A nanobody against an ACT domain-containing protein

How can a binder grip a surface where greasy side chains lie among charged and polar ones? It has to cover the hydrocarbon without stranding groups that need water or a hydrogen-bond partner. That is the problem posed by this site on an ACT domain-containing protein from an unclassified Devosia, which spans several strands, a loop and a nearby helix.

Target sequence: MPADVVVSNNLSEKFTVIEVSGLDRTGLLHSLTREISDLNLTIGSAHIGTYGEKAVDVFYVTDLTGQKIASKPRQRKIHAALLDVFNPKPVEERAKAVNS

Starting nanobody: QVQLVESGGGLVQAGGSLRLSCTASGRTSSRYGYAWFRQAPGKEREFLATVLRFGGFTYYMDSVKGRFTISRDKGKNTVYLQMDSLKPEDTAVYYCTADGQSDDGEDYWGQGTQVTVSS

Modelled complex:
């Protein structure tokens, strides 16, 4: 089941909208929100959903100054980093993520 | 790469209803969300509502919440804006957009459809 990430600036008045979907797993939401924080983004609101085995989450974010993420290189970095949250890790790494 | 065509505009009495459609053609992407904007003469473009790619999640500006409903069909090539309880201040050209990344306003936009609300 492929993961998907969409970063959009024209779907909210004040926020950059990040939509993610992929196979749900224990700790997925925690990993997503940690990565968003590590990218120096502030979450204004979020919608969290599960549809069978698929997670569908939406994050409305700004940078640390409260503005949308206008930089295309930064948008691409956000996209890549959040896709990587869905990439399977060796079993040992998944066990560490669950225990952290 | 996405071409958008709005339709469904027209003249309507205050309190009436219209349903706008936005049909995507050419190379389409189910990975994008869609939004409706409007622009009245002499005013800046105003964001109204959005529907996201997944889950049917929607967001509305307070000025239209409860009166306007955005939706998309199962194929995700057509987006609707149902407008109820229309007011003269809703008079504007209505645009849809499919956001594939903003490049200084070079996103895909339709030509717009005129909505005129008279008393």
């Amino acid at each position: 089941m492929p993961a998907d990430v969409v970063v959009s600036n024209n779907l909210s008045e004040k926020f950059t909208v990040i939509e993610v979907s992929g196979l749900d797993r224990t700790g997925l939401l925690h990993s997503l929100t940690r990565e968003i924080s590590d990218l120096n983004l502030t979450i204004g609101s979020a919608h969290i959903g599960t549809y069978g085995e698929k997670a569908v989450d939406v994050f409305y974010v700004t940078d640390l100054t409260g503005q949308k993420i206008a930089s295309k290189p930064r948008q691409r970095k956000i996209h890549a980093a959040l896709l990587d949250v869905f990439n399977p890790k060796p079993v040992e790494e998944r066990a560490k993520a669950v225990n952290s | 790469q996405v071409q958008l065509v709005e339709s469904g505009g027209g003249l309507v009495q205050a309190g009436g209803s219209l349903r706008l459609s936005c049909t995507a053609s050419g190379r389409t992407s189910s990975r994008y969300g869609y939004a409706w904007f409007r622009q009245a003469p002499g005013k800046e473009r105003e964001f109204l509502a959005t529907v996201l790619r997944f889950g049917g999640f929607t967001y509305y500006m307070d000025s239209v919440k409860g009166r306007f409903t955005i939706s998309r069909d199962k194929g995700k090539n057509t987006v609707y804006l149902q407008m109820d309880s229309l007011k003269p201040e809703d008079t504007a050209v209505y645009y849809c957009t499919a956001d594939g990344q903003s490049d200084d306003g070079e996103d895909y936009w339709g030509q717009g459809t005129q909505v005129t609300v008279s008393s």

Every structure and every effect on binding here is computed, not measured. Residues are numbered sequentially along each chain, not by an antibody scheme. Each trial alters the running best, initially the starting nanobody, and is compared with it.

Compare the D104F variant, changed in CDR3, with the running best: which is predicted to bind more tightly? Neither; they look about equivalent. The aspartate has no steady target contact, and the phenylalanine hydrogen-bonds to the target's K72 only through its backbone. The ring apparently finds nothing useful to cover, and D104 stays.

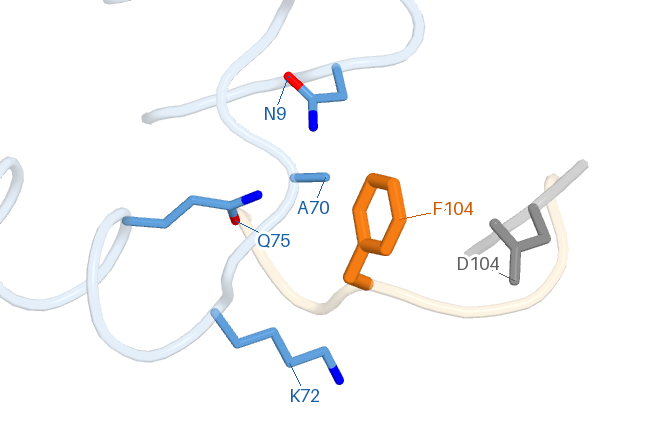
D104F near target N9, A70, K72 and Q75, with the old side chain gray, the new one orange and target residues blue. Only one of the repeated predictions is pictured each time, with dashes for its possible hydrogen bonds; the text counts only contacts that most of the models share.

Does the L52V variant lose predicted affinity? Yes, it does. This CDR2 leucine rests on the target's L11, V17, E19 and V58, a mostly greasy patch. With valine the complex cannot be placed reliably, perhaps because the shorter side chain fails to span the patch.

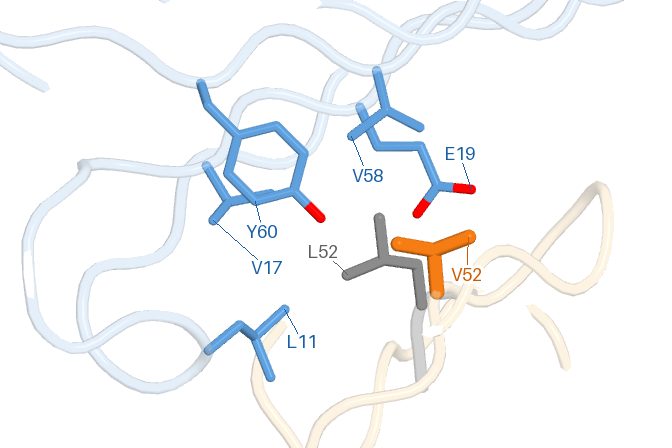
L52V with target L11, V17, E19 and V58.

Does computed binding rise after F54R? No, it falls. The CDR2 ring lies against target D4, E19, V20 and S21, while its backbone hydrogen-bonds to E19. Arginine might seem suited to those acids, yet it yields no dependable model. A flat, nonpolar face may matter more here than charge pairing.

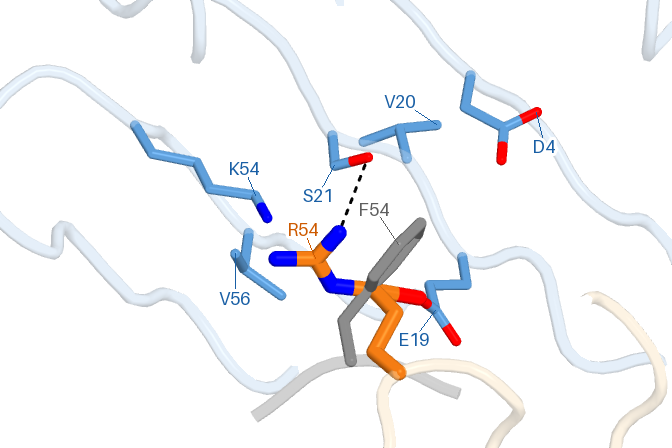
F54R with target D4, E19, V20 and S21.

Which is expected to bind more tightly, L52M+F57G or the running best? The running best. L52 covers the greasy patch, and F57, also in CDR2, lies on target H47, V56 and V58. The variant's placement is uncertain. Deleting a ring plausibly leaves that surface bare, but the trial cannot separate the two changes.

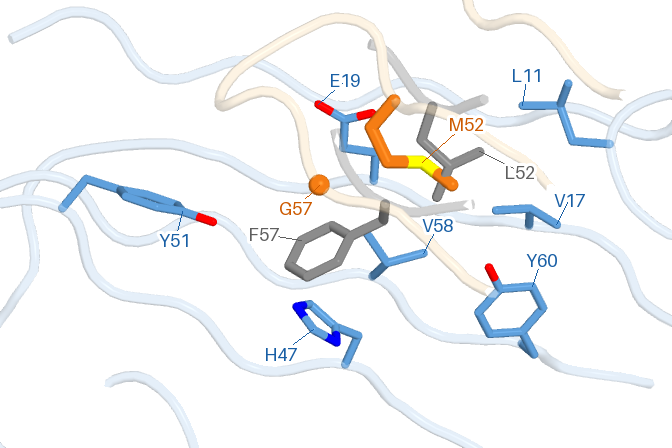
L52M+F57G with target L11, V17, H47 and V58.

Does D99Q, in CDR3, cost predicted affinity? Yes, affinity is lost. The aspartate nestles against target S8, N10 and L11 and hydrogen-bonds to the backbone of N9 and N10. Glutamine gives no trustworthy pose; being longer and neutral, it may fit this loop less well than a compact carboxylate.

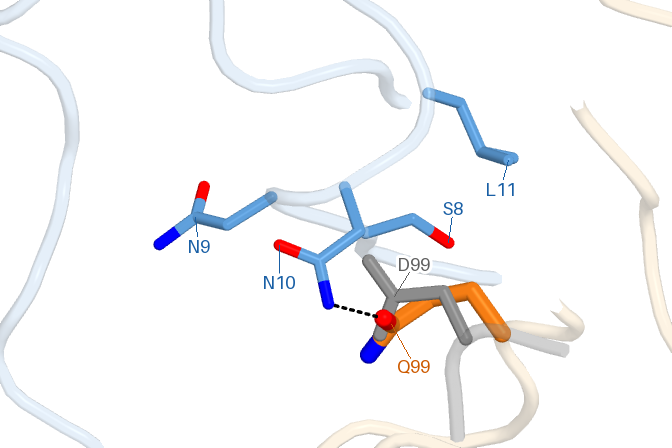
D99Q with target S8, N9, N10 and L11.

Does modelled binding rise after D103P? Yes, it rises. The CDR3 aspartate only grazes the target's K72, whereas proline sits against Q75, R76 and H79 on the helix. Elsewhere, binder A35 meets target L11, and binder T97 and A98 gain hydrogen bonds to target N10. Proline restricts the backbone, so it may hold CDR3 in a shape that suits both helix and loop. D103P is carried forward.

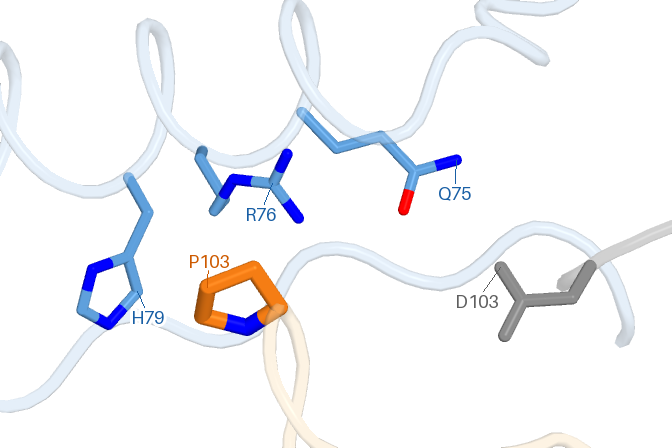
D103P with target Q75, R76 and H79.

Set Y34D beside the running best: which is predicted to bind more tightly? The running best, by a wide margin. This CDR1 tyrosine just brushes the target's L11, and the aspartate variant has no well-defined pose. So light a contact hardly explains the loss; the ring may instead support the nanobody's own binding loops.

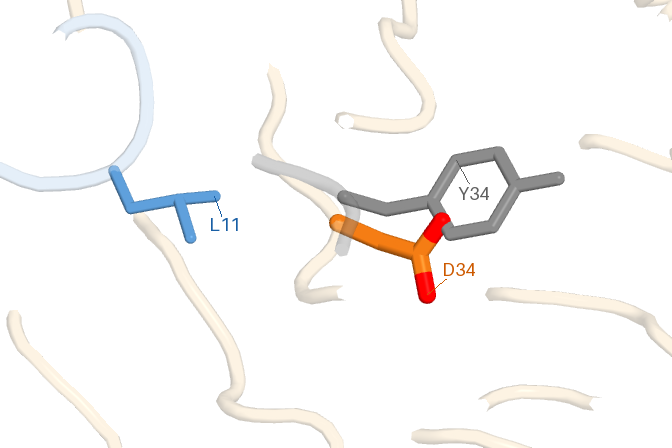
Y34D with target L11.

Does the L52W variant lose computed affinity? Yes, a great deal. Leucine's fit against target L11, V17, E19 and V58 gives way to an unreliable model. Tryptophan is hydrophobic but broad and rigid, so together with valine it suggests that this patch selects for shape as well as greasiness.

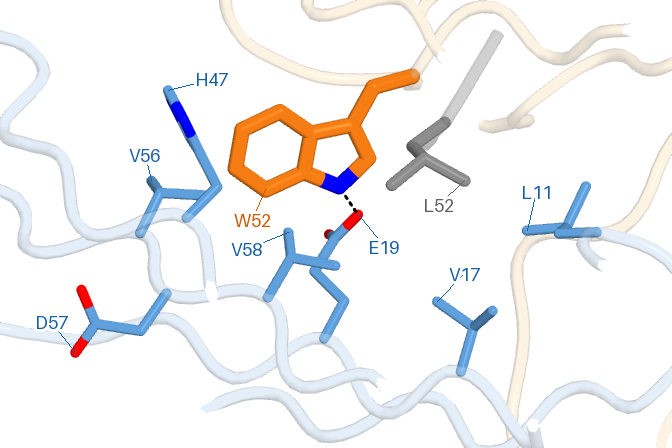
L52W with target L11, V17, E19 and V58.

Does predicted binding rise after D99A+D107Y, both in CDR3? No, it falls. In the running best, D99 hydrogen-bonds to target S8 and touches S8 and L11; alanine retains only L11. D107 rests on target N10, while tyrosine spreads across S8, N9 and N10 and bonds to the N9 backbone. The wider coverage does not make the pair favorable, though neither change can be blamed alone.

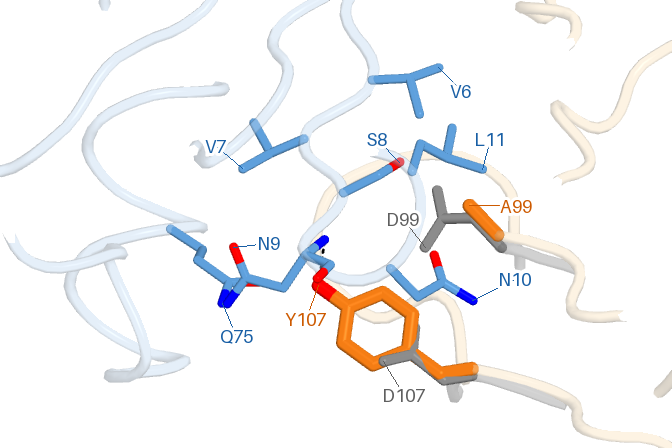
D99A+D107Y with target S8, N9, N10 and L11.

Which has the stronger modelled binding, T97S+D99E or the running best? The running best, by far. In CDR3, T97 touches and hydrogen-bonds to target N10, as D99 does with S8. The variant cannot be positioned with confidence. Both changes preserve the polar groups, so the lost methyl, the longer acid or both may upset a close fit.

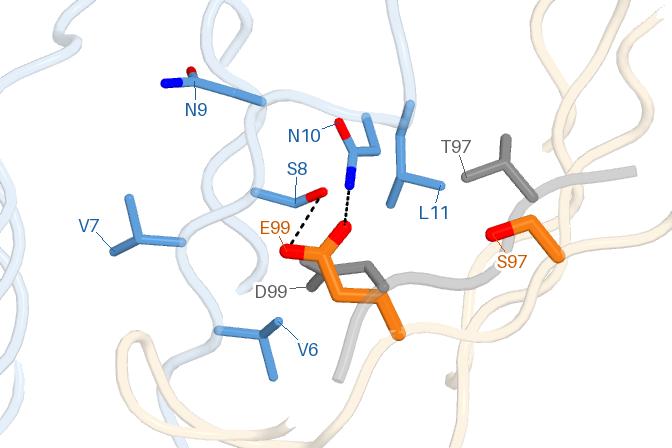
T97S+D99E with target S8, N9, N10 and L11.

Does Y34W lose predicted affinity? No, it gains affinity. Tryptophan, like tyrosine, only skims the target's L11, so direct contact does not explain the gain. The backbone of binder G55, however, acquires hydrogen bonds to target E19 and Y51. A larger ring may brace CDR2, which would also fit the loss with aspartate. Y34W joins the running best.

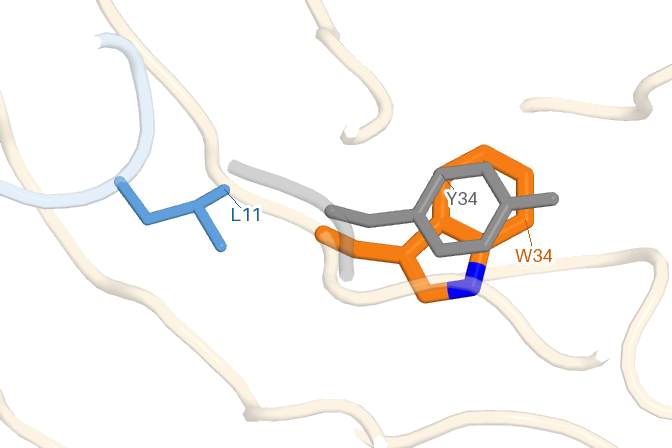
Y34W with target L11.

Does computed binding rise after F54Q? No, it falls steeply. The ring now covers target D4, V6, E19, V20, S21 and V56. Glutamine keeps the backbone bond to E19, still touches E19 and V56, and adds hydrogen bonds to target S21 and K54, but leaves D4, V6 and V20. Binder R53 trades its backbone bond to E19 for a salt bridge. These polar links seem a poor substitute for broad aromatic packing.

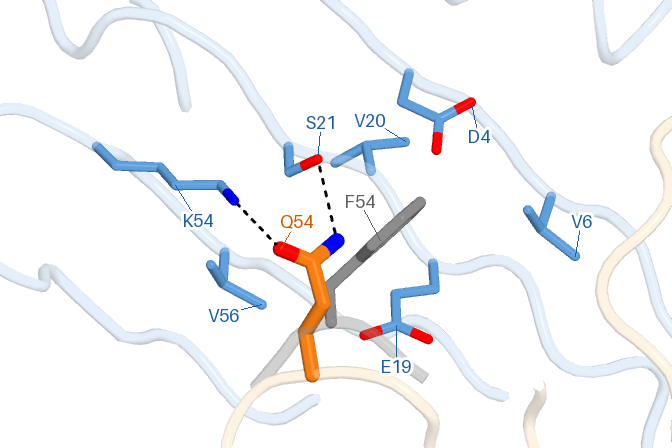
F54Q with target D4, V6, E19, V20, S21 and K54.

Compare L52T with the running best: which is expected to bind more tightly? The running best, and by a lot. Leucine here contacts target L11, V17 and V58, while threonine leaves the binding mode unresolved. It probably shares valine's lack of reach and also brings a hydroxyl to a greasy surface.

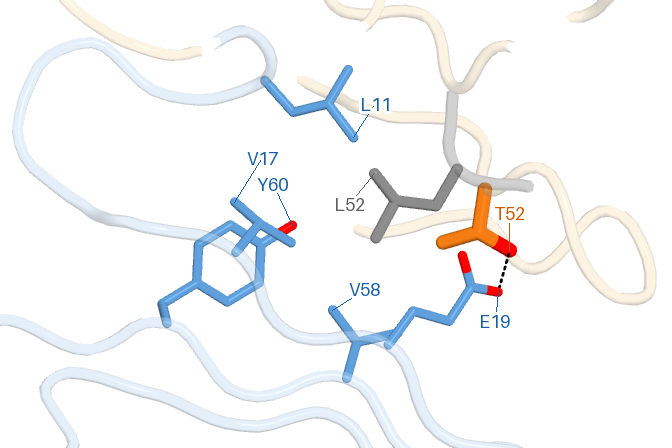
L52T with target L11, V17, E19 and V58.

Does the D107L variant lose modelled affinity? Yes, it does. Both side chains rest on target N10, but other contacts shift. Binder M61 gains target E13, while A35 loses L11, F54 loses V56, and G55 loses its bond to E19. The aspartate may help set the nanobody's seating, although the local contact does not show how.

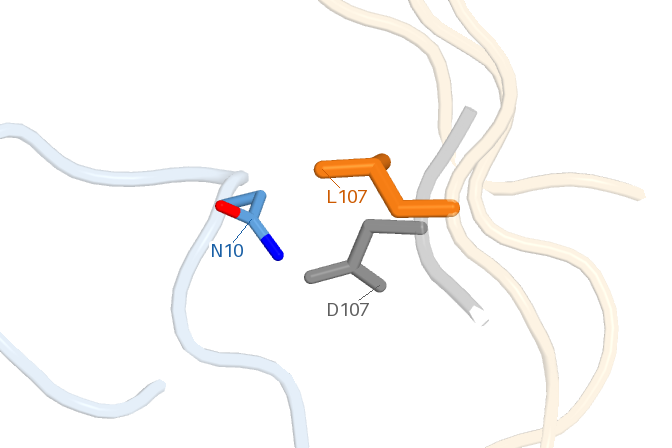
D107L with target N10.

Does predicted binding rise after L52M+F54R? No, it drops sharply. The leucine on target L11, V17 and V58 and the ring over the strands around E19 are both replaced, and no credible pose emerges. Since F54R is unfavorable alone in an earlier design, it is the likelier cause; methionine's own effect remains unknown.

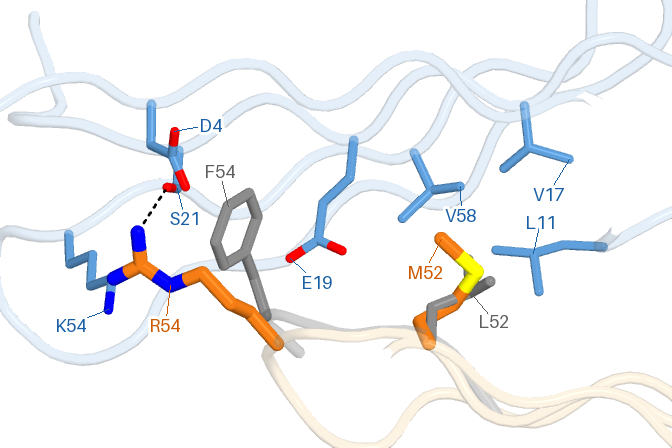
L52M+F54R with target D4, L11, V17, E19 and V58.

Which is computed to bind more tightly, S102R or the running best? The running best, by a large margin. This CDR3 serine hydrogen-bonds to the backbone of target V7, whereas arginine finds no lasting partner. Binder G55 also loses its bonds to target E19 and Y51, and F54 leaves V56. A small hydroxyl seems to anchor the loop where a long cation cannot.

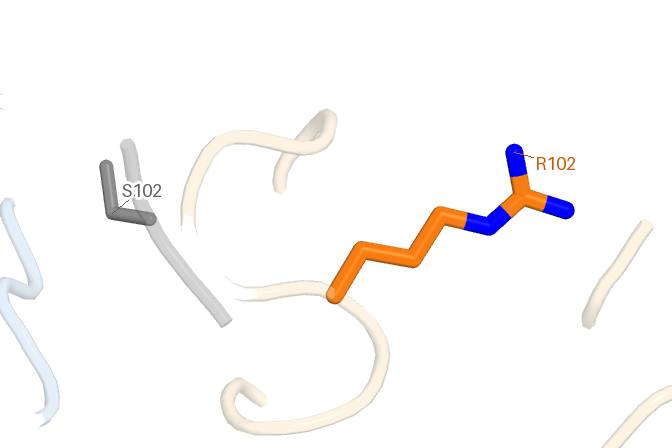
S102R, with no target residue close enough to be drawn.

Does L52Q+F57Y lose predicted affinity? Yes, heavily. L52 lies on target L11, V17 and V58, and F57 on H47, V56 and V58; the variant has no reliable placement. Each change adds a polar group near hydrocarbon, which could carry a cost for shedding water, but their shares cannot be separated.

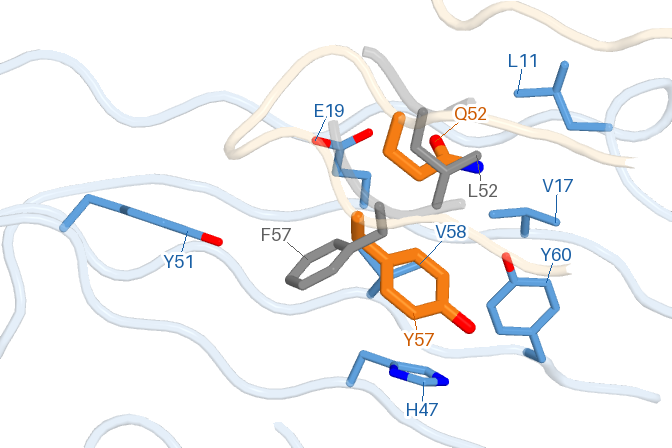
L52Q+F57Y with target L11, V17, H47 and V58.

Does modelled binding rise after T50S+L52M, both in CDR2? Yes, it rises. Serine keeps threonine's contact with target L11 and adds a hydrogen bond to its backbone. Methionine keeps leucine's contacts with L11, V17 and V58 and also reaches E19. Binder G105 gains a backbone bond to target K72, though F54 leaves V56 and D99 leaves L11. A smaller neighbor may give the flexible methionine room, but neither change is tested alone. Both are kept.

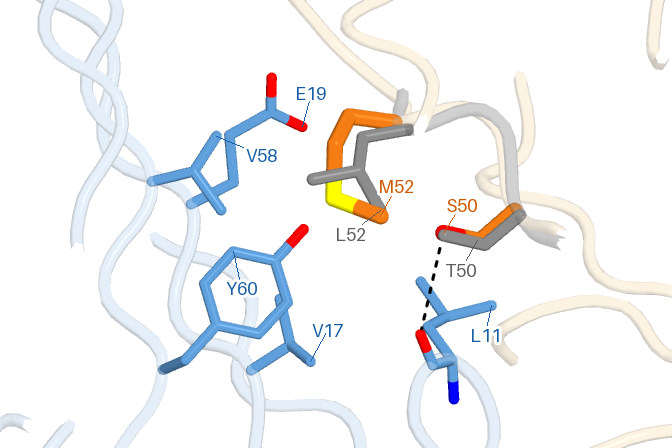
T50S+L52M with target L11, V17, E19 and V58.

Compare D99S with the running best: which is predicted to bind more tightly? The running best. Serine preserves the hydrogen bond to target S8, but leans on L11 instead of S8. Binder G55 loses its bond to target E19, and F57 swaps Y60 for V56. The S8 bond is evidently not enough; aspartate's length and charge may both matter, so D99 stays.

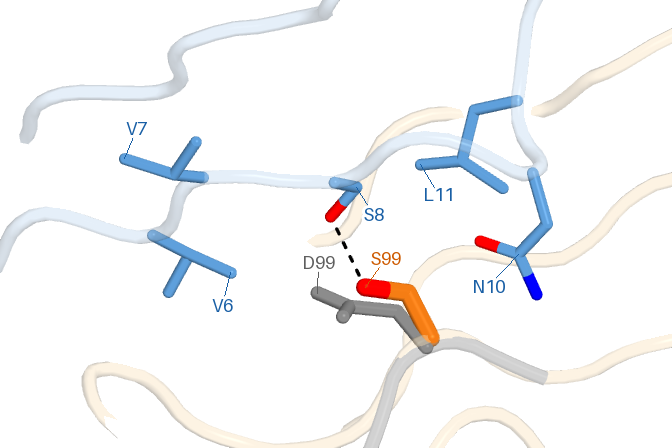
D99S with target S8, N10 and L11.

The best design overall carries Y34W+T50S+L52M+D103P. It is predicted to bind far better than the starting nanobody, and its modelled interface is confident.

Final nanobody: QVQLVESGGGLVQAGGSLRLSCTASGRTSSRYGWAWFRQAPGKEREFLASVMRFGGFTYYMDSVKGRFTISRDKGKNTVYLQMDSLKPEDTAVYYCTADGQSPDGEDYWGQGTQVTVSS

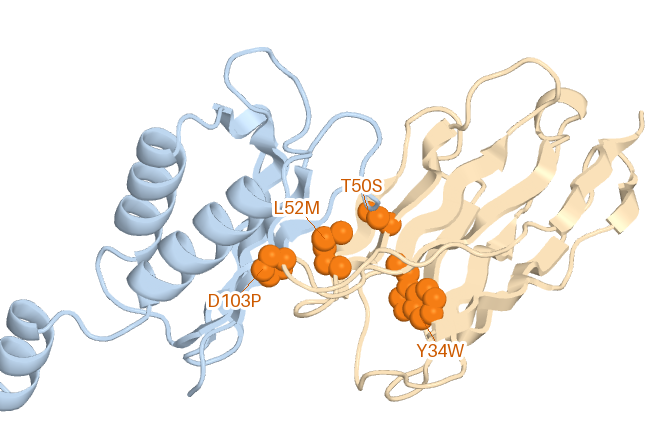
The whole final complex, with the target pale blue, the binder pale orange and side chains that differ from the start shown as orange spheres.

What does this target want from a binder? On its strands, the predictions favor nonpolar cover from CDR2. Binder position 52 suits a fairly long, flexible hydrophobe over target L11, V17 and V58: leucine, or methionine when paired with S50. Position 54 favors phenylalanine, with the backbone of residues 53 to 55 bonding to target E19. F57 covers target H47, V58 and Y60, though its replacements are tested only in pairs.

Along the target's stretch from V7 to L11, the predictions favor short polar side chains: S102 at V7, D99 at S8, T97 and D107 at N10, and S50 at L11. They also favor proline at binder position 103, against the helix, and a large aromatic at 34, probably as internal support.

The predictions argue against short, bulky or polar residues at 52, arginine or glutamine at 54, aspartate at 34, arginine at 102, leucine at 107 and every replacement tried for D99. Extra hydrogen bonds do not appear to repay the loss of a well-fitted ring.